# Recognition of MSS4 by an antibody Fv

The target is the guanine nucleotide exchange factor MSS4 from winged insects (Pterygota). Its site combines strands and a short helical segment with loops carrying acidic, basic and cysteine residues.

Target sequence: MTENTEQAEVARFLDTEVSEVGKNKHGVKCQRCPSVILNDGVGTLKEISFKLPNMKKKGDTEGDTEEISHFWMVPDMFQFENVGFSNTVGNVKFLVCADCEVGPIGWHDLDTKLSYVALNRVIYSE

Starting Fv: VH: QVQLQQSGPRLVRPSQTLSLTCAISGDSVSSGFAYWSWIRQSPSRGLEWLGRTSYRSGWRNDYAVSVKSRITVNPDTSRNQFTLQLNSVTPEDTALYYCARRSFDEDQVLGPFAYWGQGTLVTVSS VL: QSALTQPASVSGSPGQSITISCTGTSSVSIEGYYVSWYQQHPDKAPKVLLYEDSKRLSGVSSRFSGSKSGNTASLTISGLQAEDQADYHCSSFDVKYGRVFGGGTKLTVL

The predicted pose of the binder on its target:
């Protein structure tokens, strides 16, 4: 993929999935099970760089990281429908689907108490 | 320390409603890091997850497909307990019923069912 | 039928190692999902031993170890002791059925 193709794909996603006030237009769901992660309007789009470990499945070996630059920020863990902590690494706890435990789908900052769900680690309701 | 204490009748007639209560000490039923579940055990089916209640930005319930049309799990914050109601029971609902709590408490990492009630053997017989 | 397949029974002598398998069926695959293991003594509630395939709960002896390869998970008990005589249950997740359990394995220590 060229840089221009990636920018066009991001722009199309943002237009489709982000409201005028920067919130998720649609519900955010687990990629691997029917679980709802966020209801519409709960997450705020944030551009912040973070190296998130590749999605681990049960039995996966330790893998590389993916640098991700766009997240749904959620200021209060109780606003999630079905998210859990998986483990702590340094000043961060990783997030998983609370039903199937697949992840990491995001990260939680222990200093700020803010949580971030990666746009490309989830799917969206209609 | 979290402890779960079960109560309820041990004999239920077919077509009636099975009702069990799980009282919680050492935690709140409205804790946002806990999934309060009912699991039953029979010689023919082994352990069978039935459903749960949890609190996030509101109460959420999730039920096993096999019982979804007949089950309700209700939290009660004033008594710090949660209940199982299973309607229209048959002899196939005869089982040892457990309540259980999912999560690890120390870092609130999502995990297996670490806390269980003592079990209640319910017989469904005419 | 249980959602996951376990042998009905396994036996061993004190000091030996034994392995209990937990295999997904044609309709339930555990390959992409974590497996947990529970020990259950007679008239007691299940007690968690392992989660995330191989992680021990705090306070669980290192004699208990777990692994998963493909659609089969394994619990290994080394240095078998009389107190290990119990039922053992595996658990995982399925997209259609949710939280699922194996049929259980009775371990006899002779």
């Amino acid at each position: 993929m060229t840089e221009n193709t990636e920018q066009a794909e991001v722009a199309r996603f943002l237009d489709t999935e982000v409201s005028e006030v920067g919130k998720n237009k649609h519900g955010v769901k687990c990629q691997r099970c029917p679980s709802v992660i966020l209801n519409d309007g709960v997450g705020t789009l944030k551009e912040i760089s973070f190296k998130l470990p590749n999605m681990k499945k049960k039995g996966d070996t330790e893998g590389d990281t993916e640098e991700i630059s766009h997240f749904w920020m959620v200021p209060d863990m109780f606003q999630f429908e079905n998210v859990g902590f998986s483990n702590t690494v340094g000043n961060v706890k990783f997030l998983v689907c609370a039903d199937c435990e697949v992840g990491p789908i995001g990260w939680h900052d222990l200093d700020t108490k803010l949580s971030y769900v990666a746009l490309n680690r989830v799917i969206y309701s209609e | 320390q979290v402890q779960l204490q079960q109560s309820g009748p041990r004999l239920v007639r077919p077509s009636q409603t099975l009702s069990l209560t799980c009282a919680i000490s050492g935690d709140s039923v409205s804790s946002g890091f806990a999934y309060w579940s009912w699991i039953r055990q029979s010689p023919s089916r082994g352990l069978e997850w039935l459903g749960r209640t949890s609190y996030r930005s509101g109460w959420r319930n999730d039920y096993a497909v096999s019982v979804k049309s007949r089950i309700t799990v209700n939290p009660d914050t004033s008594r710090n307990q949660f209940t199982l109601q299973l309607n229209s029971v048959t002899p196939e609902d005869t089982a040892l019923y457990y309540c259980a709590r999912r999560s690890f408490d120390e870092d609130q990492v999502l995990g297996p069912f670490a806390y269980w009630g003592q079990g209640t053997l319910v017989t469904v017989s005419s | 039928q249980s959602a996951l397949t376990q042998p009905a029974s396994v036996s061993g002598s004190p000091g030996q190692s034994i392995t209990i398998s937990c295999t997904g069926t044609s309709s339930v695959s555990i390959e992409g999902y974590y497996v947990s293991w529970y020990q259950q003594h007679p008239d007691k509630a299940p007690k968690v031993l392992l989660y995330e395939d191989s992680k021990r709960l705090s306070g669980v002896s290192s004699r208990f170890s777990g692994s998963k390869s493909g659609n089969t998970a394994s619990l290994t008990i080394s240095g078998l002791q009389a107190e290990d005589q119990a039922d053992y249950h595996c658990s995982s997740f399925d997209v259609k059925y949710g939280r699922v359990f194996g049929g259980g394995t009775k371990l006899t220590v002779l």

All structures and outcomes described here are computed predictions, with no experiment to confirm them. Numbering is sequential along each chain. Antibody residues are marked VH or VL, and unmarked residues belong to MSS4.

In the starting complex, VH Arg52, VH Arg60 and VH Arg102 form salt bridges with Asp99, Glu81 and Glu101, respectively. CDR-H3 lies along the strand around Phe85, while aromatic VL side chains rest against Cys33, Cys100 and their neighbours. Each mutant is made from and compared with the current lead, initially the starting Fv.

## Leucine in place of VH Phe104

With leucine in place of VH Phe104, predicted affinity is essentially unchanged. Neither residue makes a lasting target contact from this CDR-H3 position, so the ring appears dispensable. VL Tyr34 loses its packing against Glu101, and the edit is not kept.

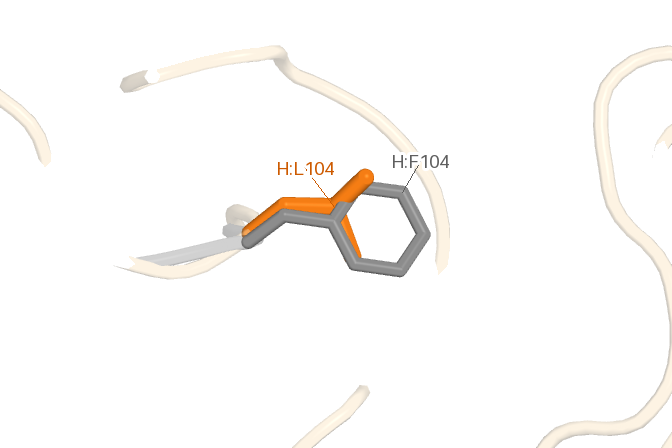
Leucine in place of VH Phe104, with no target residue near enough to draw; close-ups show old side chains in gray, new ones in orange and target residues in blue. These views use one predicted model apiece and draw its polar contacts as dashes; some don't hold up in repeat predictions, and the text doesn't count them.

## Glutamate in place of VL Tyr33

Glutamate in place of VL Tyr33 ranks far worse. The CDR-L1 tyrosine hydrogen-bonds to the Arg32 backbone and lies against Cys100 and Val102, whereas the mutant cannot be placed reliably. Glutamate lacks the broad ring and would bring negative charge toward an acidic loop, either of which could explain the loss.

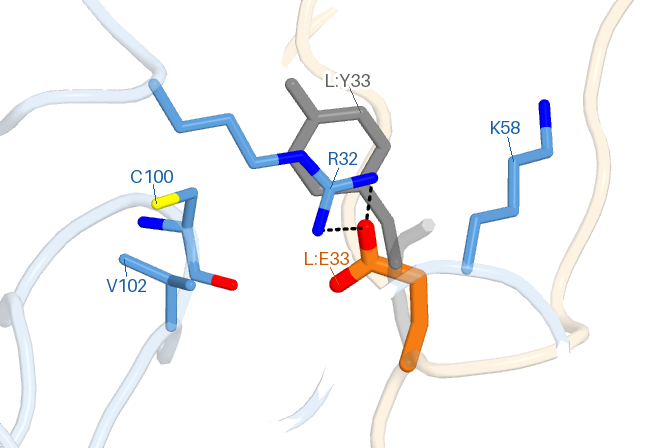
Glutamate in place of VL Tyr33, with target Arg32, Lys58, Cys100 and Val102.

## Leucine in place of VH Gly32, histidine in place of VL Tyr33, valine in place of VL Phe93

Combining leucine at VH 32, histidine at VL 33 and valine at VL 93 sharply decreases predicted affinity. In the current lead, VH Gly32 only grazes Phe78, but VL Phe93 covers Cys33, Asp99 and Cys100, sharing the last with VL Tyr33. No dependable binding geometry emerges for the mutant. Shrinking both aromatic residues plausibly uncovers the cysteines, although the edits cannot be judged separately.

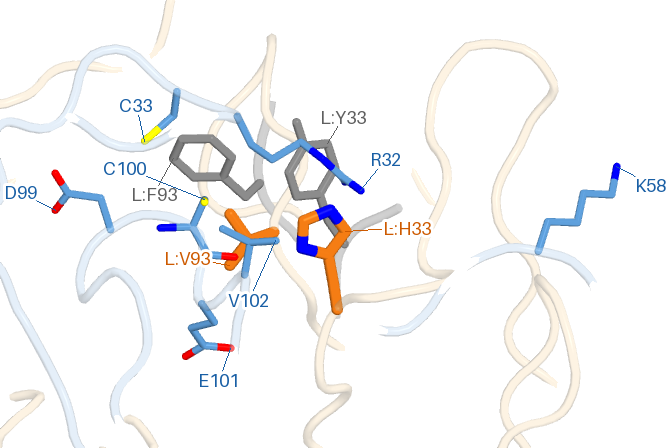
Histidine in place of VL Tyr33 and valine in place of VL Phe93, with target residues including Arg32, Cys33, Asp99 and Cys100.

## Glycine in place of VL Tyr33

By the model, the Fv is far less likely to bind with glycine in place of VL Tyr33. Only glancing contacts with Arg32, Lys56 and Cys100 remain here. VL Gly32 and VL Val95 now reach Arg32, and VL Arg99 trades its hydrogen bond to the Asp99 backbone for a salt bridge with Glu101. Since glycine adds neither charge nor bulk, the missing tyrosine side chain is the likely cause.

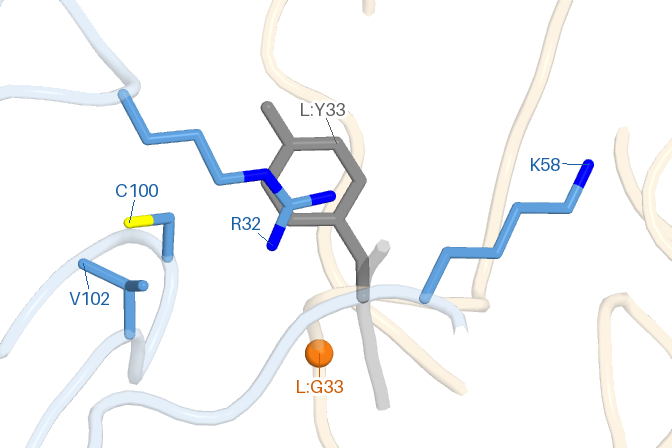
Glycine in place of VL Tyr33, with target Arg32, Lys58, Cys100 and Val102.

## Tyrosine in place of VH Gln108

Tyrosine in place of VH Gln108 ranks worse. The CDR-H3 glutamine merely brushes Phe85, and the larger ring does little more, skimming Phe85 and Lys93. These contacts do not explain the decline.

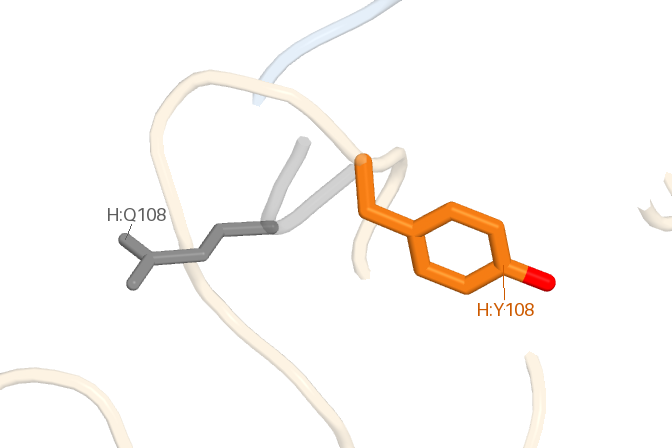
Tyrosine in place of VH Gln108, with no target residue near enough to draw.

## Lysine in place of VL Tyr33

Predicted affinity decreases steeply with lysine in place of VL Tyr33. The mutant has no well-defined placement to compare with the tyrosine's hold on Arg32, Cys100 and Val102. Acidic, basic and absent side chains all fare badly, suggesting that ring shape and hydrogen bonding matter more than charge. The starting Fv remains the current lead.

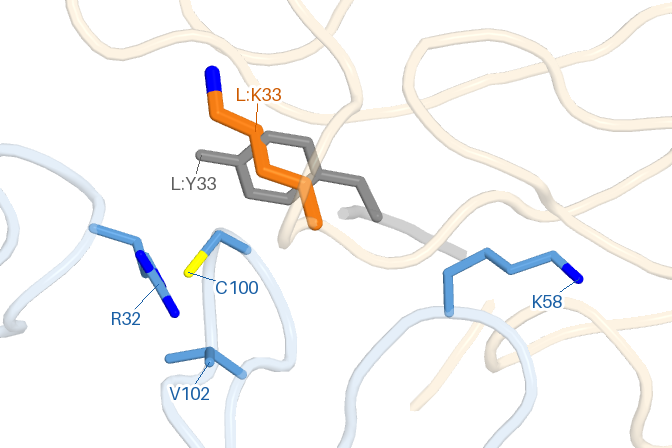
Lysine in place of VL Tyr33, with target Arg32, Lys58, Cys100 and Val102.

## Alanine in place of VH Glu106

Alanine in place of VH Glu106 increases predicted affinity, and this mutant becomes the current lead. The glutamate has no persistent partner, whereas alanine sits against Ser86 and forms a main-chain hydrogen bond with the Phe85 backbone. VH Phe104 also pairs with that backbone, VH Asp107 gains a salt bridge with Lys93, and VH Tyr35 hydrogen-bonds to Asp99, although VH Arg102 loses its bridge to Glu101.

Backbone pairing requires a close approach. A small, neutral side chain probably lets CDR-H3 settle against the strand without the cost of stripping water from a carboxylate.

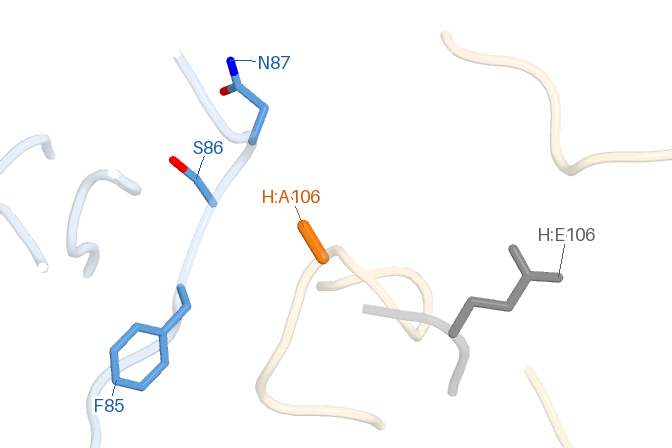
Alanine in place of VH Glu106, with the old binder laid onto the new pose beside target Phe85, Ser86 and Asn87.

## Glycine in place of VH Asp107, alanine in place of VH Gly111, serine in place of VL Tyr34

The mutant with glycine at VH 107, alanine at VH 111 and serine at VL 34 ranks far worse. The salt bridge from VH 107 to Lys93 disappears, as does the faint contact of VH 111 with Glu101. Where VL Tyr34 leans on Glu101, serine scarcely reaches it or Lys56. Gains elsewhere, including a restored bridge from VH Arg102 to Glu101, do not compensate. Lost charge pairing and lost packing may both contribute.

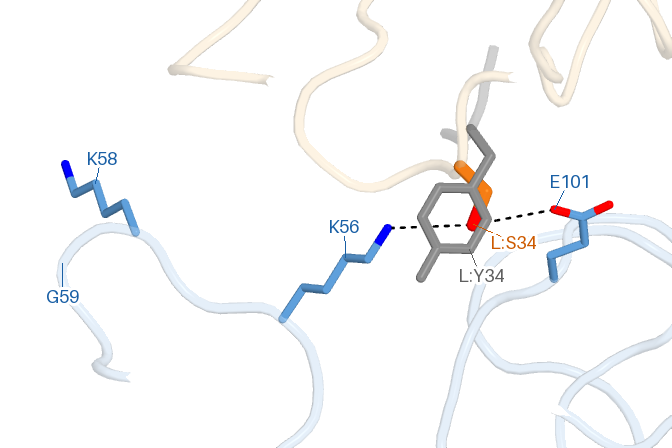
Serine in place of VL Tyr34, with target Lys56, Lys58, Gly59 and Glu101.

## Tyrosine in place of VH Arg56, lysine in place of VH Arg102, glutamate in place of VL Arg99

Tyrosine at VH 56, lysine at VH 102 and glutamate at VL 99 together make binding much less likely, by the model. Each original arginine hydrogen-bonds to the target backbone: VH Arg56 at Phe80, VH Arg102 at Ala98, and VL Arg99 at Asp99. The last also pairs with Glu101. The mutant's placement is uncertain, but removing guanidinium donors and reversing a charge beside an acidic loop are plausible, unseparated causes.

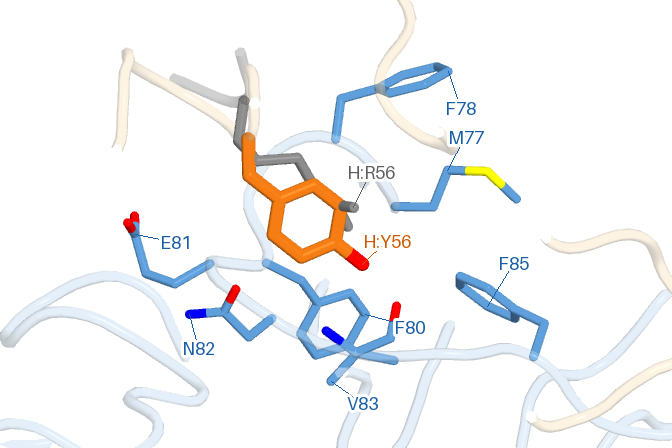
Tyrosine in place of VH Arg56, with the mutant laid onto the earlier pose near target residues including Phe78, Phe80, Glu81 and Asn82.

## Isoleucine in place of VH Asp107

Isoleucine in place of VH Asp107 decreases predicted affinity. The salt bridge with Lys93 dwindles to a marginal contact, and VH Tyr35 loses its hydrogen bond to Asp99. A hydrocarbon cannot pair with lysine's charged tip, so this single edit suggests that the acid is useful. The aspartate stays.

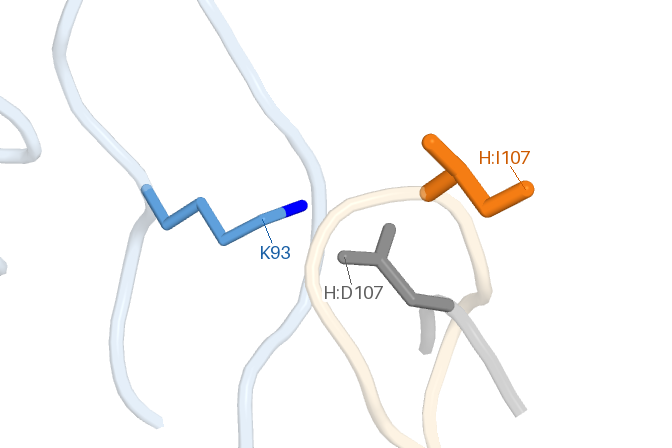
Isoleucine in place of VH Asp107, with target Lys93.

## Leucine in place of VH Tyr35

Leucine in place of VH Tyr35 ranks better and joins VH Ala106 in the current lead. The CDR-H1 tyrosine hydrogen-bonds to Asn82 and Asp99 and rests on Ala98, while leucine holds no stable target contact. VH Arg52 picks up a hydrogen bond to Asn82, which may compensate. However, VH Asp62 approaches the like-charged Asp99 and VH Arg56 loses its packing against Phe80, so the contacts leave the gain largely unexplained.

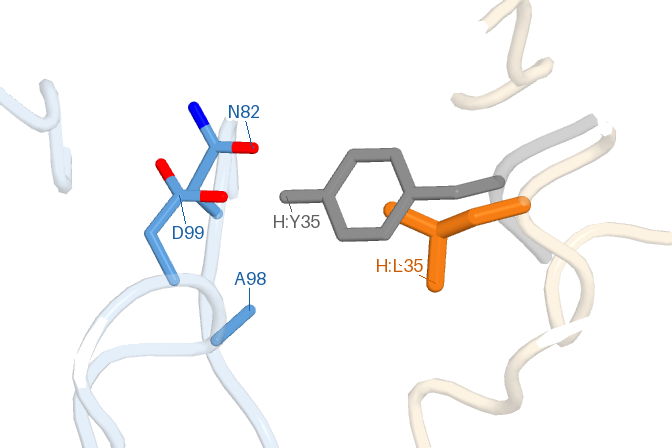
Leucine in place of VH Tyr35, with target Asn82, Ala98 and Asp99.

## Leucine in place of VH Phe104, alongside VH Leu35 and VH Ala106

In this background, leucine in place of VH Phe104 ranks about the same and is not retained. Both residues pair with the Phe85 backbone and contact Ala98, while VH Arg56 shifts its hydrogen bonds from Phe80 and Val83 to Glu81 and Asn82. The bond to Phe85 uses the binder's main chain, which probably explains the tolerance.

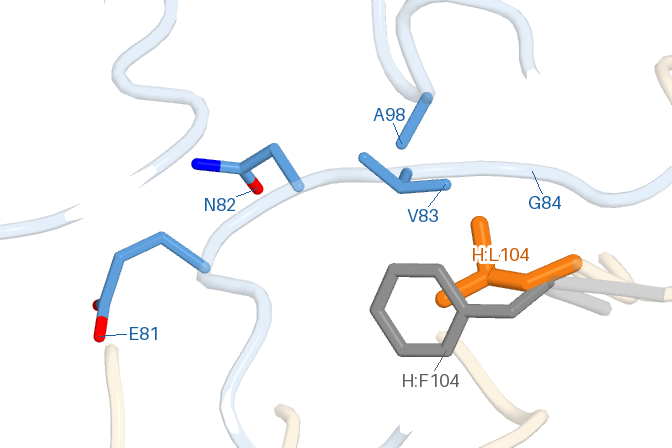
Leucine in place of VH Phe104, with target Glu81 through Gly84 and Ala98.

## Tyrosine in place of VH Leu35, leucine in place of VH Phe104 and VH Ala114

Predicted affinity increases when tyrosine returns to VH 35 and leucines enter VH 104 and VH 114, and all three edits pass into the current lead. The tyrosine again engages Asn82 and Ala98. VH Leu104 keeps the backbone bond to Phe85 but leaves Ala98, and VH 114 has no regular target contact before or after.

Elsewhere, VH Tyr55 replaces VH Phe33 against Phe78, VH Arg56 bonds to the Glu81 backbone, and VH Arg102 regains its bridge to Glu101. Because leucine at VH 104 is neutral alone and tyrosine at VH 35 previously ranks below leucine, the benefit may involve an indirect adjustment of the loops. No single edit can be credited.

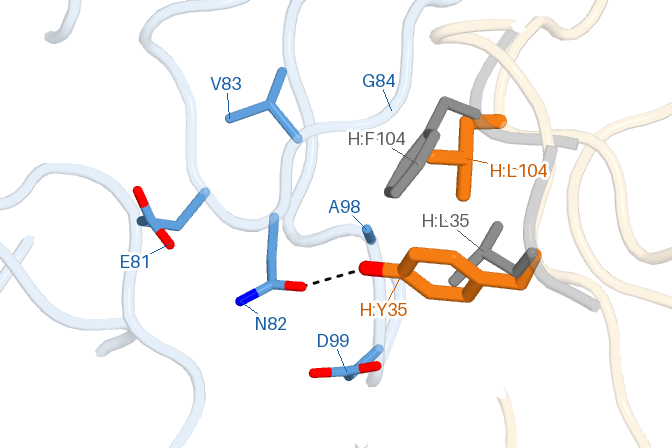
Leucine in place of VH Phe104 and tyrosine in place of VH Leu35, with target Glu81 through Gly84, Ala98 and Asp99.

## Valine in place of VH Ser30, proline in place of VH Leu104, arginine in place of VL Phe93

With valine at VH 30, proline at VH 104 and arginine at VL 93, the Fv ranks far worse. No reliable complex is predicted, so only the old contacts offer clues. VH Ser30 hardly meets Phe78. Proline restricts the backbone and lacks an amide hydrogen, which could disrupt pairing with Phe85, while arginine replaces the ring over Cys33, Asp99 and Cys100 with a flexible charged chain. Their shares of the loss are unknown.

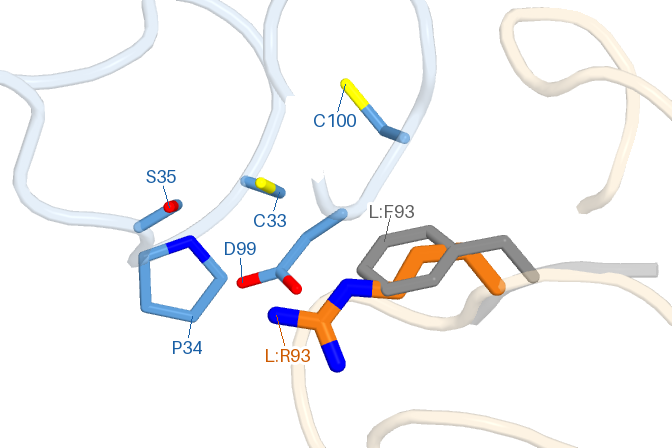
Arginine in place of VL Phe93, with target Cys33, Pro34, Ser35, Asp99 and Cys100.

## Serine in place of VH Gly32

Serine in place of VH Gly32 leaves predicted affinity about level. It fits against Met77 and Phe78 in the helical segment, where glycine only grazes Phe78. The added contact apparently brings little net benefit, and the current lead stands.

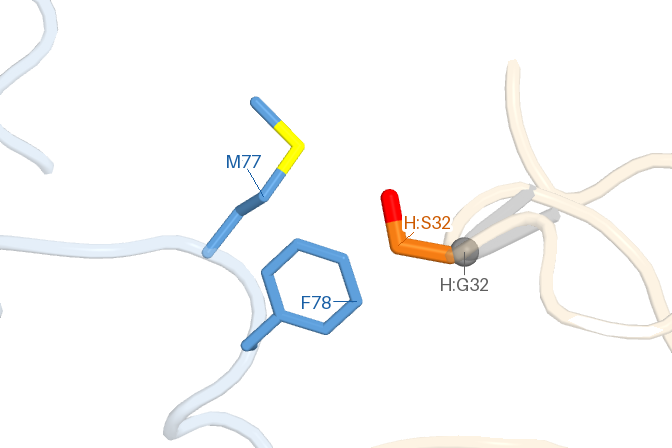
Serine in place of VH Gly32, with target Met77 and Phe78.

## Glutamine in place of VL Val95

By the model, the mutant with glutamine in place of VL Val95 is about as likely to bind as the current lead. Valine's contact with Cys33 gives way to packing against Arg32 and a hydrogen bond to its backbone, and CDR-H3 adds contacts with Asn87 and Glu101. The new hydrogen bonds may only repay those given up with water. The edit is not adopted.

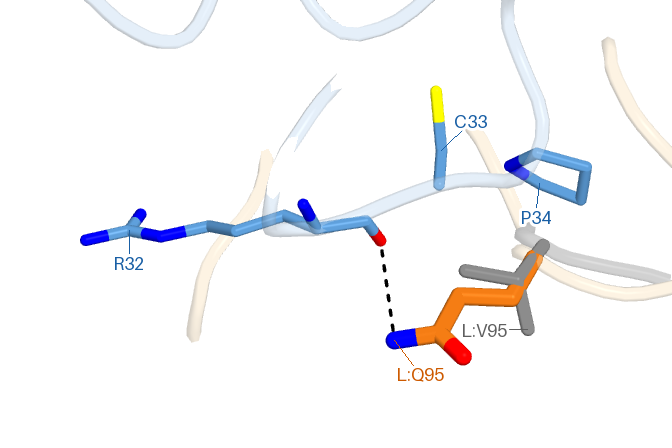
Glutamine in place of VL Val95, with target Arg32, Cys33 and Pro34.

## Aspartate in place of VH Gly111

Aspartate in place of VH Gly111 greatly decreases predicted affinity. Glycine lightly touches Glu101. Aspartate presses against it and hydrogen-bonds to it through the main chain, but also brings the carboxylates together. Repulsion, perhaps with lost backbone freedom, seems to outweigh these contacts and new hydrogen bonding between VH Asp107 and Thr88.

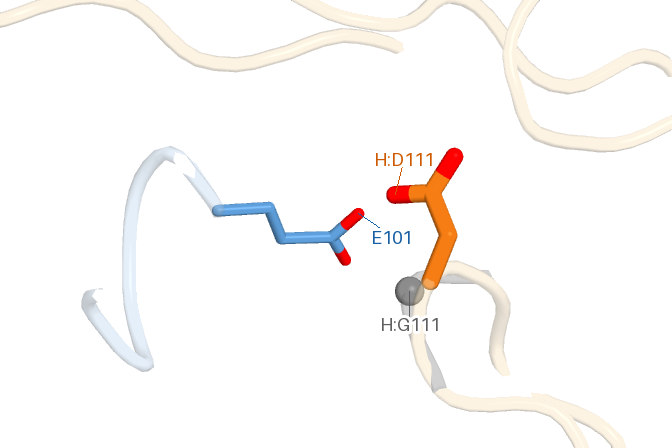
Aspartate in place of VH Gly111, with target Glu101.

## The resulting Fv and the preferences of MSS4

The best design overall has leucine in place of VH Phe104, alanine in place of VH Glu106 and leucine in place of VH Ala114. It ranks far better than the start, and its interface is predicted with confidence.

Final Fv: VH: QVQLQQSGPRLVRPSQTLSLTCAISGDSVSSGFAYWSWIRQSPSRGLEWLGRTSYRSGWRNDYAVSVKSRITVNPDTSRNQFTLQLNSVTPEDTALYYCARRSLDADQVLGPFLYWGQGTLVTVSS VL: QSALTQPASVSGSPGQSITISCTGTSSVSIEGYYVSWYQQHPDKAPKVLLYEDSKRLSGVSSRFSGSKSGNTASLTISGLQAEDQADYHCSSFDVKYGRVFGGGTKLTVL

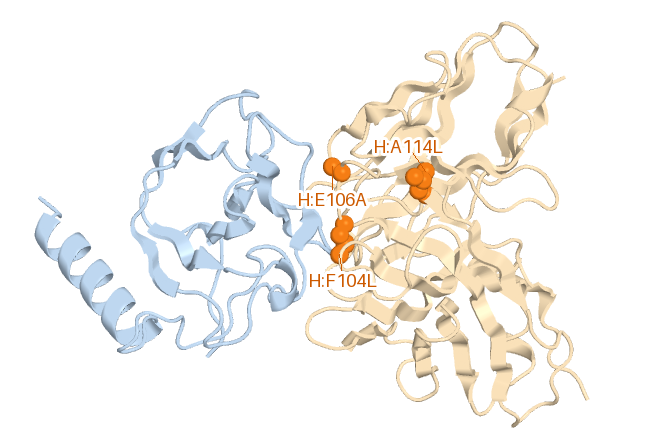
The final complex, with MSS4 in pale blue, the Fv in pale orange and side chains that differ from the start as orange spheres.

The predictions favor a CDR-H3 that pairs with the Phe85 backbone, with a small neutral residue at VH 106, leucine or phenylalanine at VH 104, and an acid at VH 107 facing Lys93. They strongly favor tyrosine at VL 33, against Arg32 and Cys100.

Combined edits give less direct support to aromatic residues at VL 34 and VL 93 and to arginines at VH 56, VH 102 and VL 99. VH Arg52 and VH Arg60, never varied, complement Asp99 and Glu81. Both tyrosine and leucine can serve at VH 35, and leucine at VH 114 is supported only in combination.

The predictions disfavor an acid at VH 111 beside Glu101, tyrosine at VH 108, and combinations that strip the aromatic cover from the cysteines or the arginines from the acidic loops. Extra contacts alone do not ensure a better rank; close backbone fit and compatible charge appear to matter more.